The target is a bacterial 3-hydroxyacyl-[acyl-carrier-protein] dehydratase.

Target sequence: MITLDIKQIKEIIPQRDPMLFVDEIIVEEPGKRVVGIKYITIKESFFQGHFPGEPIMPGTLIIEAMAQASTFLFYEPEKKFQKLNFYLGIVKDARFLSPVVPECTLKITAEALRLTEESAYVKAKAAIEDKKVCEAELVFVRRKG

Starting antibody Fv, numbered sequentially along each chain: VH: QVQLQHSGGGLEQPGGSLRISCAASGFSVSRNNMSWVRQAPGKGLQWVSTIRGFSGATHYADSVRGRFTVSRDTSKNMVYLQMNSLRVEDTALYYCVKDLGTDFFWGQGTLVTVSS VL: DIQMTQSPATLSVSPGETVTLSCRASQSVDKYLAWYRHKAGQAPMILVSGYNTRASGAPARFSGSGYGTEFTLTITSLQSEDFAVYYCLQNYSSLWTFGQGTKVEVK

Modelled complex:
Amino acid sequence: MITLDIKQIKEIIPQRDPMLFVDEIIVEEPGKRVVGIKYITIKESFFQGHFPGEPIMPGTLIIEAMAQASTFLFYEPEKKFQKLNFYLGIVKDARFLSPVVPECTLKITAEALRLTEESAYVKAKAAIEDKKVCEAELVFVRRKG
Amino acid sequence: QVQLQHSGGGLEQPGGSLRISCAASGFSVSRNNMSWVRQAPGKGLQWVSTIRGFSGATHYADSVRGRFTVSRDTSKNMVYLQMNSLRVEDTALYYCVKDLGTDFFWGQGTLVTVSS
Amino acid sequence: DIQMTQSPATLSVSPGETVTLSCRASQSVDKYLAWYRHKAGQAPMILVSGYNTRASGAPARFSGSGYGTEFTLTITSLQSEDFAVYYCLQNYSSLWTFGQGTKVEVK
Repeated sequence: MITLDIKQIKEIIPQRDPMLFVDEIIVEEPGKRVVGIKYITIKESFFQGHFPGEPIMPGTLIIEAMAQASTFLFYEPEKKFQKLNFYLGIVKDARFLSPVVPECTLKITAEALRLTEESAYVKAKAAIEDKKVCEAELVFVRRKG
Repeated sequence: QVQLQHSGGGLEQPGGSLRISCAASGFSVSRNNMSWVRQAPGKGLQWVSTIRGFSGATHYADSVRGRFTVSRDTSKNMVYLQMNSLRVEDTALYYCVKDLGTDFFWGQGTLVTVSS
Repeated sequence: DIQMTQSPATLSVSPGETVTLSCRASQSVDKYLAWYRHKAGQAPMILVSGYNTRASGAPARFSGSGYGTEFTLTITSLQSEDFAVYYCLQNYSSLWTFGQGTKVEVK
């Protein structure tokens, strides 16, 4: 089991604030299972517009958080330096089961149903205090460069 | 109501061992990062160690690595710091800290004194 | 690894004055900078987190600014409880580092 802090995450994936939605990564089983942690505070920039006076995390950004965490299924423990840069190609069967409001912690679990060097088919879910708030199947394709 | 209650502080001799404890209530130590921070007399704050909530992974300051062990009992919602091979410079007020990434909650601390 | 340097080491000021404290990181810590006020015999009180977000319960006279390697805490209209030691903390890496502290004392 490998843990990555925010400094290591930023060395590996290209996303940055205000579109960086993982604070910790736990690679439970390389190539098979990862967990992402995102702390949701009132300070998140998207709450300014979604919605004024009623902060609710947009469902599309929950999917983005799940996608960012899922790219760590490609993490290779033997590599000292690596970049993970992927397009989210497909979102299937997305279900938004409960609203996400601050202050909370979003726990994302991603499992590879299929993984190659160039692509992945992933089952992902997000939970707050062990209650599922979102689930989807995601397909990733590696970007060149 | 978030609360952190310390116990186990006291006096030890150099080379001795001591375990200090932090009882958490109002949240789960299995879903929150917990840190130990200390302040020696006349000195500033010094981070000692962290145990991560979801993974249980541990991290240590260089000054204590190999001598101190952070652990937890999630069933009792307790965090521990086992301090072995104590040195006089380990004398400090030890704080247990709940870490929320961009927010923190501190206990009141427990005093550990190491002297001959 | 990441070193935090505070300046000045000591600041002598009168009640009601406005002061600015500085914290410099040896490498970028992005937004992951917190400020604490620490009075002897009490737990440290968080004032600012995420470099510029006032913590819940922190008085409105405290504000943080900066980013990356250079950070500032501003205290307007100093009160008696503000004569204390102030620390910055980086938690960008798993290995936290505090600055050495700035003591704010009455002139």

Every structure and outcome here is a computed prediction, and none has been tested by experiment.

## Design 1: heavy-chain S55G, light-chain Y92R

Heavy-chain S55, in CDR-H2, rests against the target's M1 and I26, while light-chain Y92, in CDR-L3, lies against I6 and K7 on a target helix. Changing them to glycine and arginine is strongly disfavored by the calculation, which can no longer place the antibody with confidence. Glycine removes a small contact and loosens the loop, and arginine brings positive charge toward a lysine. Either could be responsible. The starting antibody remains the working design.

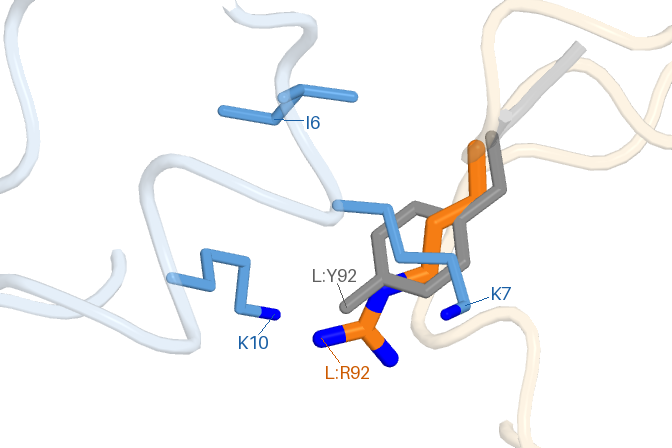
Light-chain Y92R, laid onto the earlier pose, is shown with the old side chain in gray, the new one in orange and the target's I6, K7 and K10 in blue. The close-ups each come from a single predicted structure, whose polar contacts are dashed; the text follows the consensus of the predictions, so the two can differ.

## Design 2: heavy-chain F54L, light-chain Y92F

The ring of heavy-chain F54, in CDR-H2, covers the target's strand residues I37, T105 and K107. It becomes leucine, while light-chain Y92 loses its hydroxyl beside I6 and K7. Predicted affinity decreases, and neither change is kept.

Light-chain F92 still touches I6 and K7, reaches K10 and forms a backbone-to-backbone hydrogen bond with K7. Heavy-chain L54 retains only I37. The smaller leucine is therefore the likelier cause, although the pair cannot be separated.

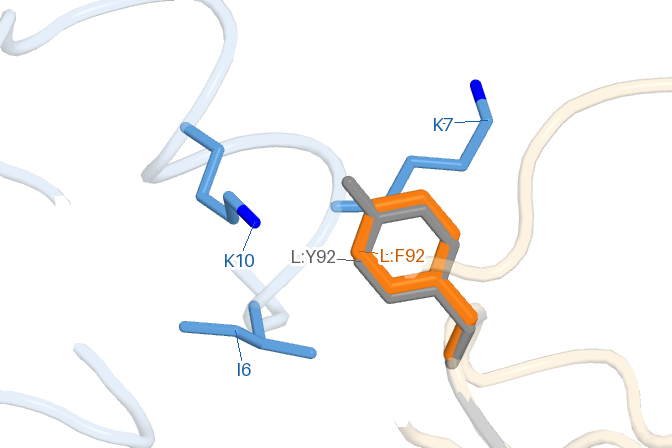
Light-chain Y92F is shown with the target's I6, K7 and K10.

## Design 3: heavy-chain L100E, light-chain S94P

Heavy-chain L100, in CDR-H3, only grazes the target's Y39. Light-chain S94, in CDR-L3, hydrogen-bonds to the target's D5 through both backbone and side chain. Glutamate and proline at these positions are predicted to be very harmful, so the working design stands.

Heavy-chain E100 still just brushes Y39, and light-chain P94 touches D5 without bonding to it. Proline has neither a backbone NH nor a hydroxyl to offer a carboxylate, which plausibly explains some of the loss. The glutamate's charge may contribute too.

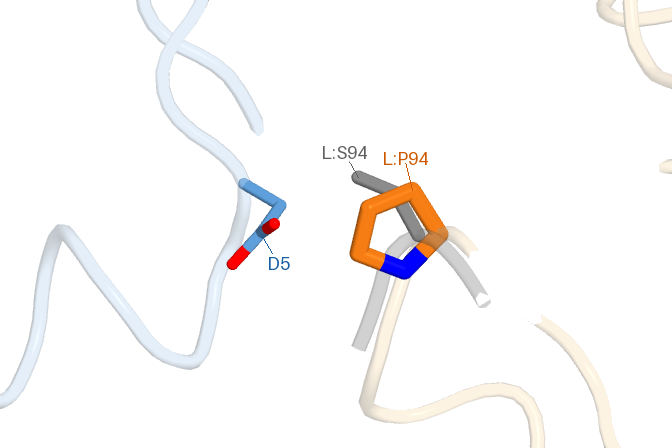
Light-chain S94P is shown with the target's D5.

## Design 4: heavy-chain R52S

Heavy-chain R52, in CDR-H2, forms a salt bridge with E24 on a target strand. With serine in its place, predicted affinity decreases sharply and no reliable binding arrangement emerges. Because this change comes alone, the loss belongs to this position. Serine is short and neutral, so it presumably cannot replace the arginine's reach or its pairing with the acid. The arginine stays.

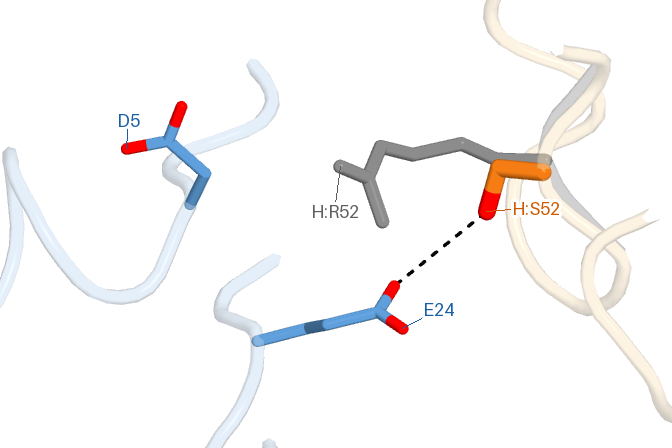
Heavy-chain R52S is shown with the target's D5 and E24.

## Design 5: heavy-chain S55F, light-chain S93N

Heavy-chain S55, beside the target's M1 and I26, becomes phenylalanine. Light-chain S93, a CDR-L3 residue in faint contact with the target's D5 and K7, becomes asparagine. The calculation strongly disfavors the pair, and both are dropped.

The predicted complex is too uncertain to supply new contacts. A rigid ring may fit poorly where serine sat, even among hydrophobic neighbors, but the asparagine cannot be ruled out.

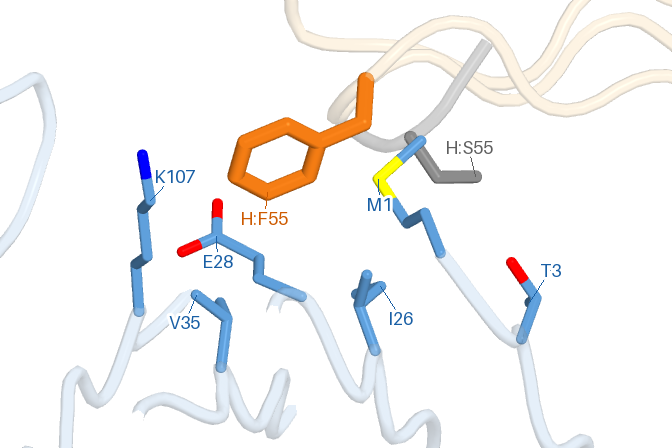
Heavy-chain S55F is shown with the target's M1, T3, I26, E28, V35 and K107.

## Design 6: heavy-chain S55R, heavy-chain L100F

Here arginine replaces heavy-chain S55 next to the target's M1 and I26, and phenylalanine replaces heavy-chain L100 at the edge of the target's Y39. The combination is predicted to be harmful and is set aside.

Heavy-chain R55 keeps M1 and gains a salt bridge with the target's E28, but it loses I26 and approaches the target's like-charged R33. Heavy-chain F100 settles against Y39 and T41. Elsewhere, heavy-chain R52 meets the target's T3 and light-chain I2 meets K7. Repulsion and the lost I26 contact may outweigh these gains, a reminder that added contacts need not improve a prediction.

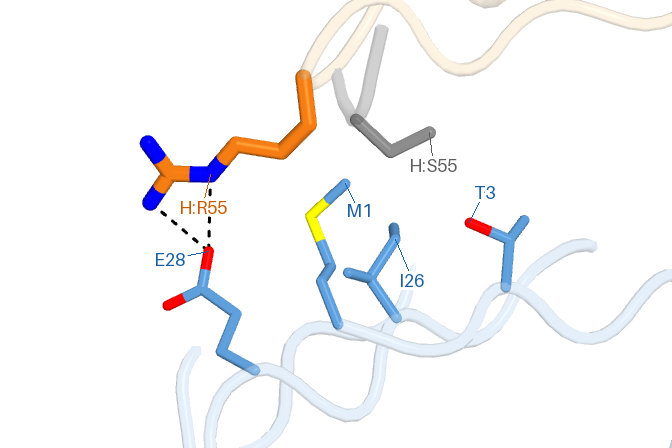
Heavy-chain S55R is shown with the target's M1, T3, I26 and E28.

## Design 7: light-chain Y51K

Light-chain Y51, in CDR-L2, has no consistent contact with the target. Changing it to lysine is predicted to be harmless but brings no clear benefit, so the working design keeps tyrosine.

The lysine hydrogen-bonds to the backbone of K43 in a target loop, and heavy-chain T102 and light-chain S49 also gain hydrogen bonds to K43. Such bonds may largely replace ones already made with water, which could explain why so little changes.

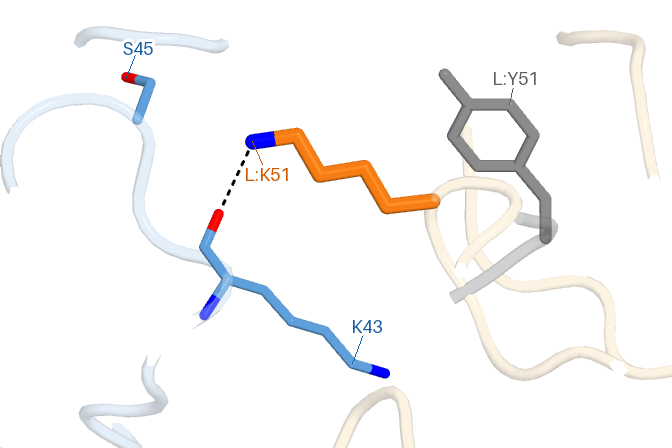
Light-chain Y51K is shown with the target's K43 and S45.

## Design 8: heavy-chain F54Q, light-chain S94F

Glutamine replaces the heavy-chain F54 ring over the target's I37, T105 and K107, and phenylalanine replaces light-chain S94, the hydrogen-bonding partner of D5. Predicted affinity decreases steeply, leaving the antibody's placement uncertain, and neither change goes forward.

Both look chemically mismatched. A polar amide is a poor cover for a largely nonpolar patch, and a phenyl ring has no hydroxyl for an aspartate. How they share the loss is unknown.

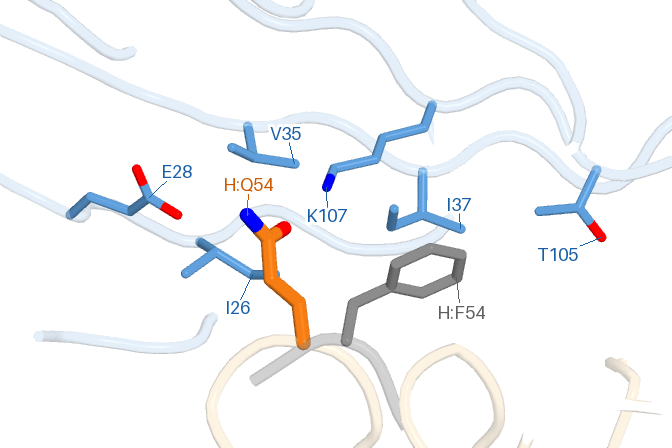
Heavy-chain F54Q, laid onto the earlier pose, is shown with the target's I26, E28, V35, I37, T105 and K107.

## Design 9: heavy-chain F54L, light-chain D30P

Leucine again replaces heavy-chain F54 over I37, T105 and K107. This time it comes with proline at light-chain D30, a CDR-L1 residue that forms a salt bridge with the target's K10 while lying near the target's like-charged D17. The pair is predicted to be very harmful, yields no dependable complex and is discarded.

The fall is larger than with the same leucine in design 2. This suggests that losing the K10 bridge, or constraining the loop with proline, costs more than is gained by removing a charge near D17.

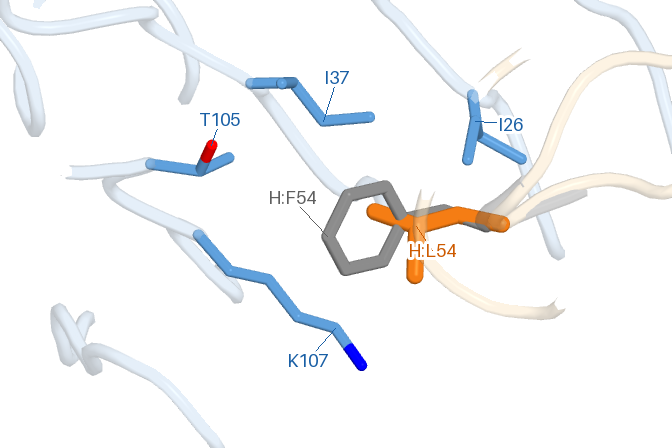
Heavy-chain F54L is shown with the target's I26, I37, T105 and K107.

## Design 10: light-chain T53D, light-chain S93D

Light-chain T53, in CDR-L2, touches and hydrogen-bonds to the target's K43, and light-chain S93 skims D5 and K7. Both become aspartate. The calculation favors the result, which becomes the working design.

Light-chain D53 has only slight contact with K43, while D93 rests against K7 and light-chain Q27 gains a hydrogen bond to K7. Neither aspartate forms a salt bridge, but each puts negative charge near a target lysine. Longer-range attraction may explain the gain, and neither change can take the credit alone.

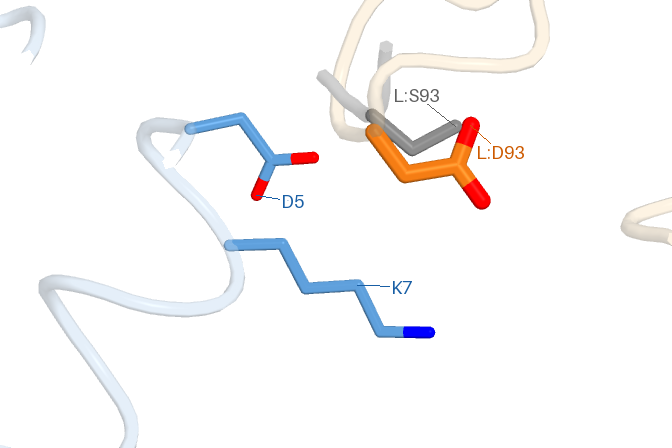
Light-chain S93D is shown with the target's D5 and K7.

## Design 11: heavy-chain R52N, light-chain Y92V

In the working design, heavy-chain R52 lies against E24 and forms its salt bridge. Light-chain Y92 covers I6 and K7 and now shares a backbone hydrogen bond with K7. Asparagine and valine in their places are heavily disfavored by the calculation, with no trustworthy placement, so both original residues stay.

Asparagine, like the serine of design 4, lacks the charge to pair with E24, and that could be enough. Valine probably also covers less of the helix than tyrosine does.

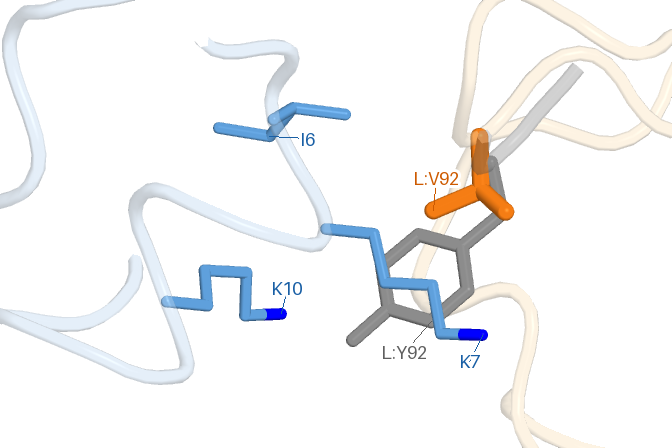
Light-chain Y92V, laid onto the earlier pose, is shown with the target's I6, K7 and K10.

## Design 12: heavy-chain T102M

Heavy-chain T102, in CDR-H3, makes marginal contact with the target's T41. With methionine there, predicted affinity is essentially unchanged, and the change is not adopted. The longer side chain reaches the target's Y39, but this nonpolar contact apparently adds little. The position seems able to accept either residue.

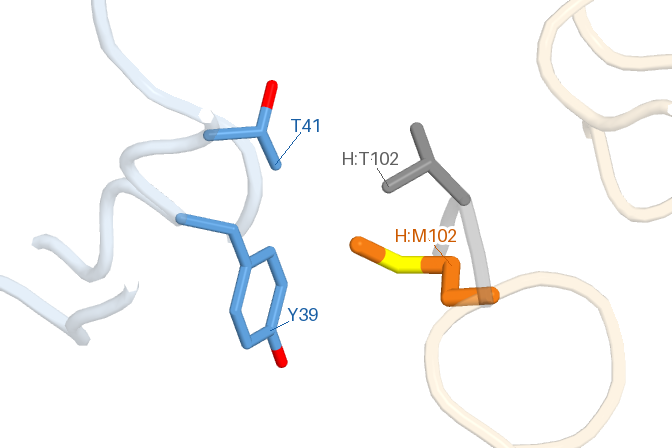
Heavy-chain T102M is shown with the target's Y39 and T41.

## Design 13: heavy-chain L100R

Heavy-chain L100, still only brushing the target's Y39, becomes arginine. This change is predicted to be helpful and joins the working design.

The arginine lies along Y39, forms a salt bridge with the target's E103 and hydrogen-bonds to the backbone of C104, although light-chain Q27 loses its bond to K7. Arginine likely suits the site because its long stem can lean on a ring while its charged tip reaches polar partners. The glutamate and phenylalanine tried here earlier could not pair with E103, though both came with other changes.

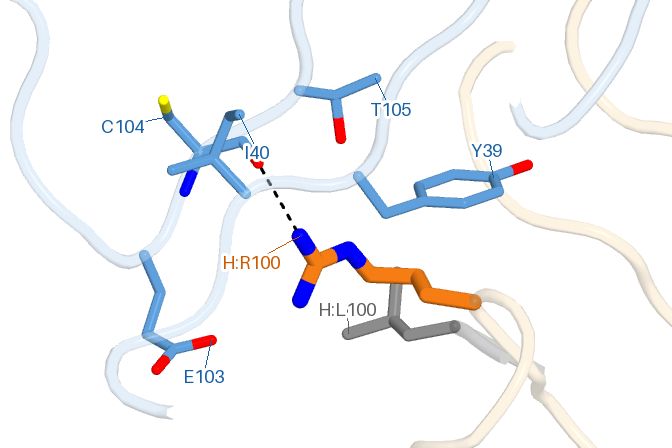
Heavy-chain L100R is shown with the target's Y39, I40, E103, C104 and T105.

## Design 14: heavy-chain D99Q, light-chain N91L

Neither heavy-chain D99, in CDR-H3, nor light-chain N91, in CDR-L3, touches the target consistently. When they become glutamine and leucine, predicted affinity increases, and both enter the working design.

Heavy-chain Q99 still has no lasting contact, and light-chain L91 only grazes I6. Elsewhere, heavy-chain R100 adds a hydrogen bond to the backbone of the target's I40, light-chain Q27 regains K7, and light-chain Y92 loses a contact with K10. The changed residues' own contacts do not explain the gain. An indirect effect is possible, such as freeing R100 from a neighboring negative charge.

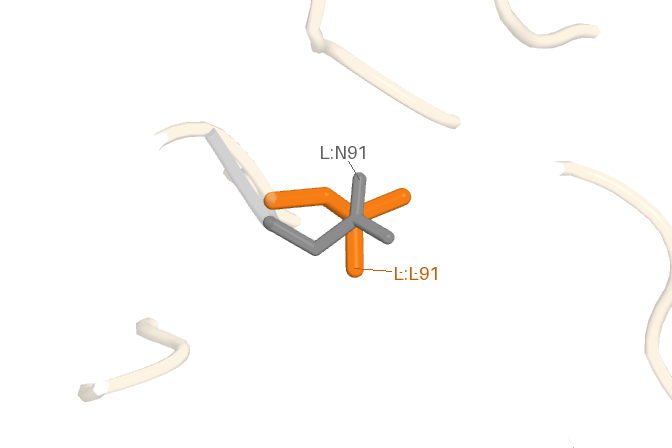
Light-chain N91L is shown, with no target residue close enough to be drawn.

## Design 15: heavy-chain R31E, light-chain Y92R

Heavy-chain R31, in CDR-H1, began in a salt bridge with the target's D130 and now rests against E129. It becomes glutamate, while arginine replaces light-chain Y92 on I6 and K7. Together they are predicted to be very harmful, and the working design is retained.

Heavy-chain E31 still touches E129 but puts negative charge beside both E129 and D130. Light-chain R92 puts positive charge against K7 and loses both I6 and the backbone hydrogen bond. Light-chain Q27 and D93 also lose K7. Repulsion at both sites is a likely cause.

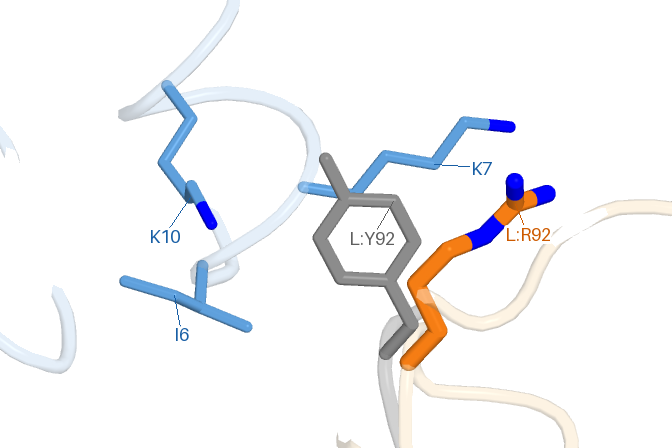
Light-chain Y92R is shown with the target's I6, K7 and K10.

## What the target wants

Design 14 is the best overall, with a confidently modelled interface and much higher predicted affinity than the start. It carries heavy-chain D99Q and L100R and light-chain T53D, N91L and S93D.

Final sequence: VH: QVQLQHSGGGLEQPGGSLRISCAASGFSVSRNNMSWVRQAPGKGLQWVSTIRGFSGATHYADSVRGRFTVSRDTSKNMVYLQMNSLRVEDTALYYCVKQRGTDFFWGQGTLVTVSS VL: DIQMTQSPATLSVSPGETVTLSCRASQSVDKYLAWYRHKAGQAPMILVSGYNDRASGAPARFSGSGYGTEFTLTITSLQSEDFAVYYCLQLYDSLWTFGQGTKVEVK

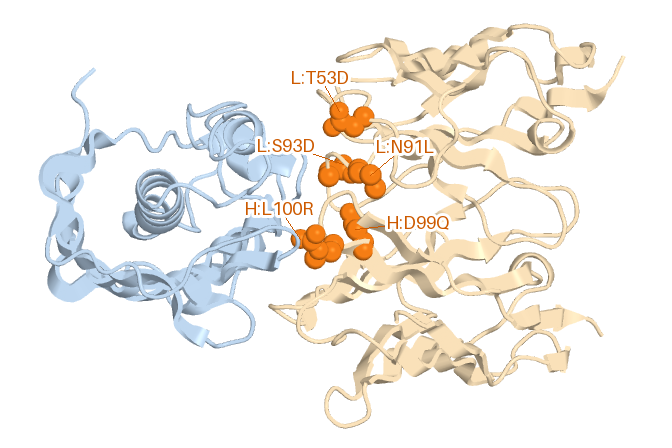
The whole final complex is shown with the target in pale blue, the antibody in pale orange and the side chains that differ from the start as orange spheres.

The predictions favor positive heavy-chain residues facing the target's acids. The clearest evidence, from single changes, supports R52 against E24 and R100 against E103 and Y39. Paired changes also point to keeping heavy-chain R31 near E129 and D130, a broad ring at heavy-chain 54 over I37, T105 and K107, and serine at heavy-chain 55 beside I26.

On the light chain, they favor acids near the target's lysines: D30 by K10, D53 by K43 and D93 by K7. They also favor an aromatic residue at 92 against I6 and K7, and serine at 94 for hydrogen bonds to D5. Heavy-chain Q99 and light-chain L91 are favored as a pair despite little direct contact. Heavy-chain N33 with E24 and light-chain K31 with D17 persist throughout, but neither is tested.

The calculations argue against facing like charges, shrinking the aromatic side chains, and putting proline where a hydrogen bond or salt bridge is needed. Extra contacts from light-chain 51 or heavy-chain 102 bring no clear predicted gain.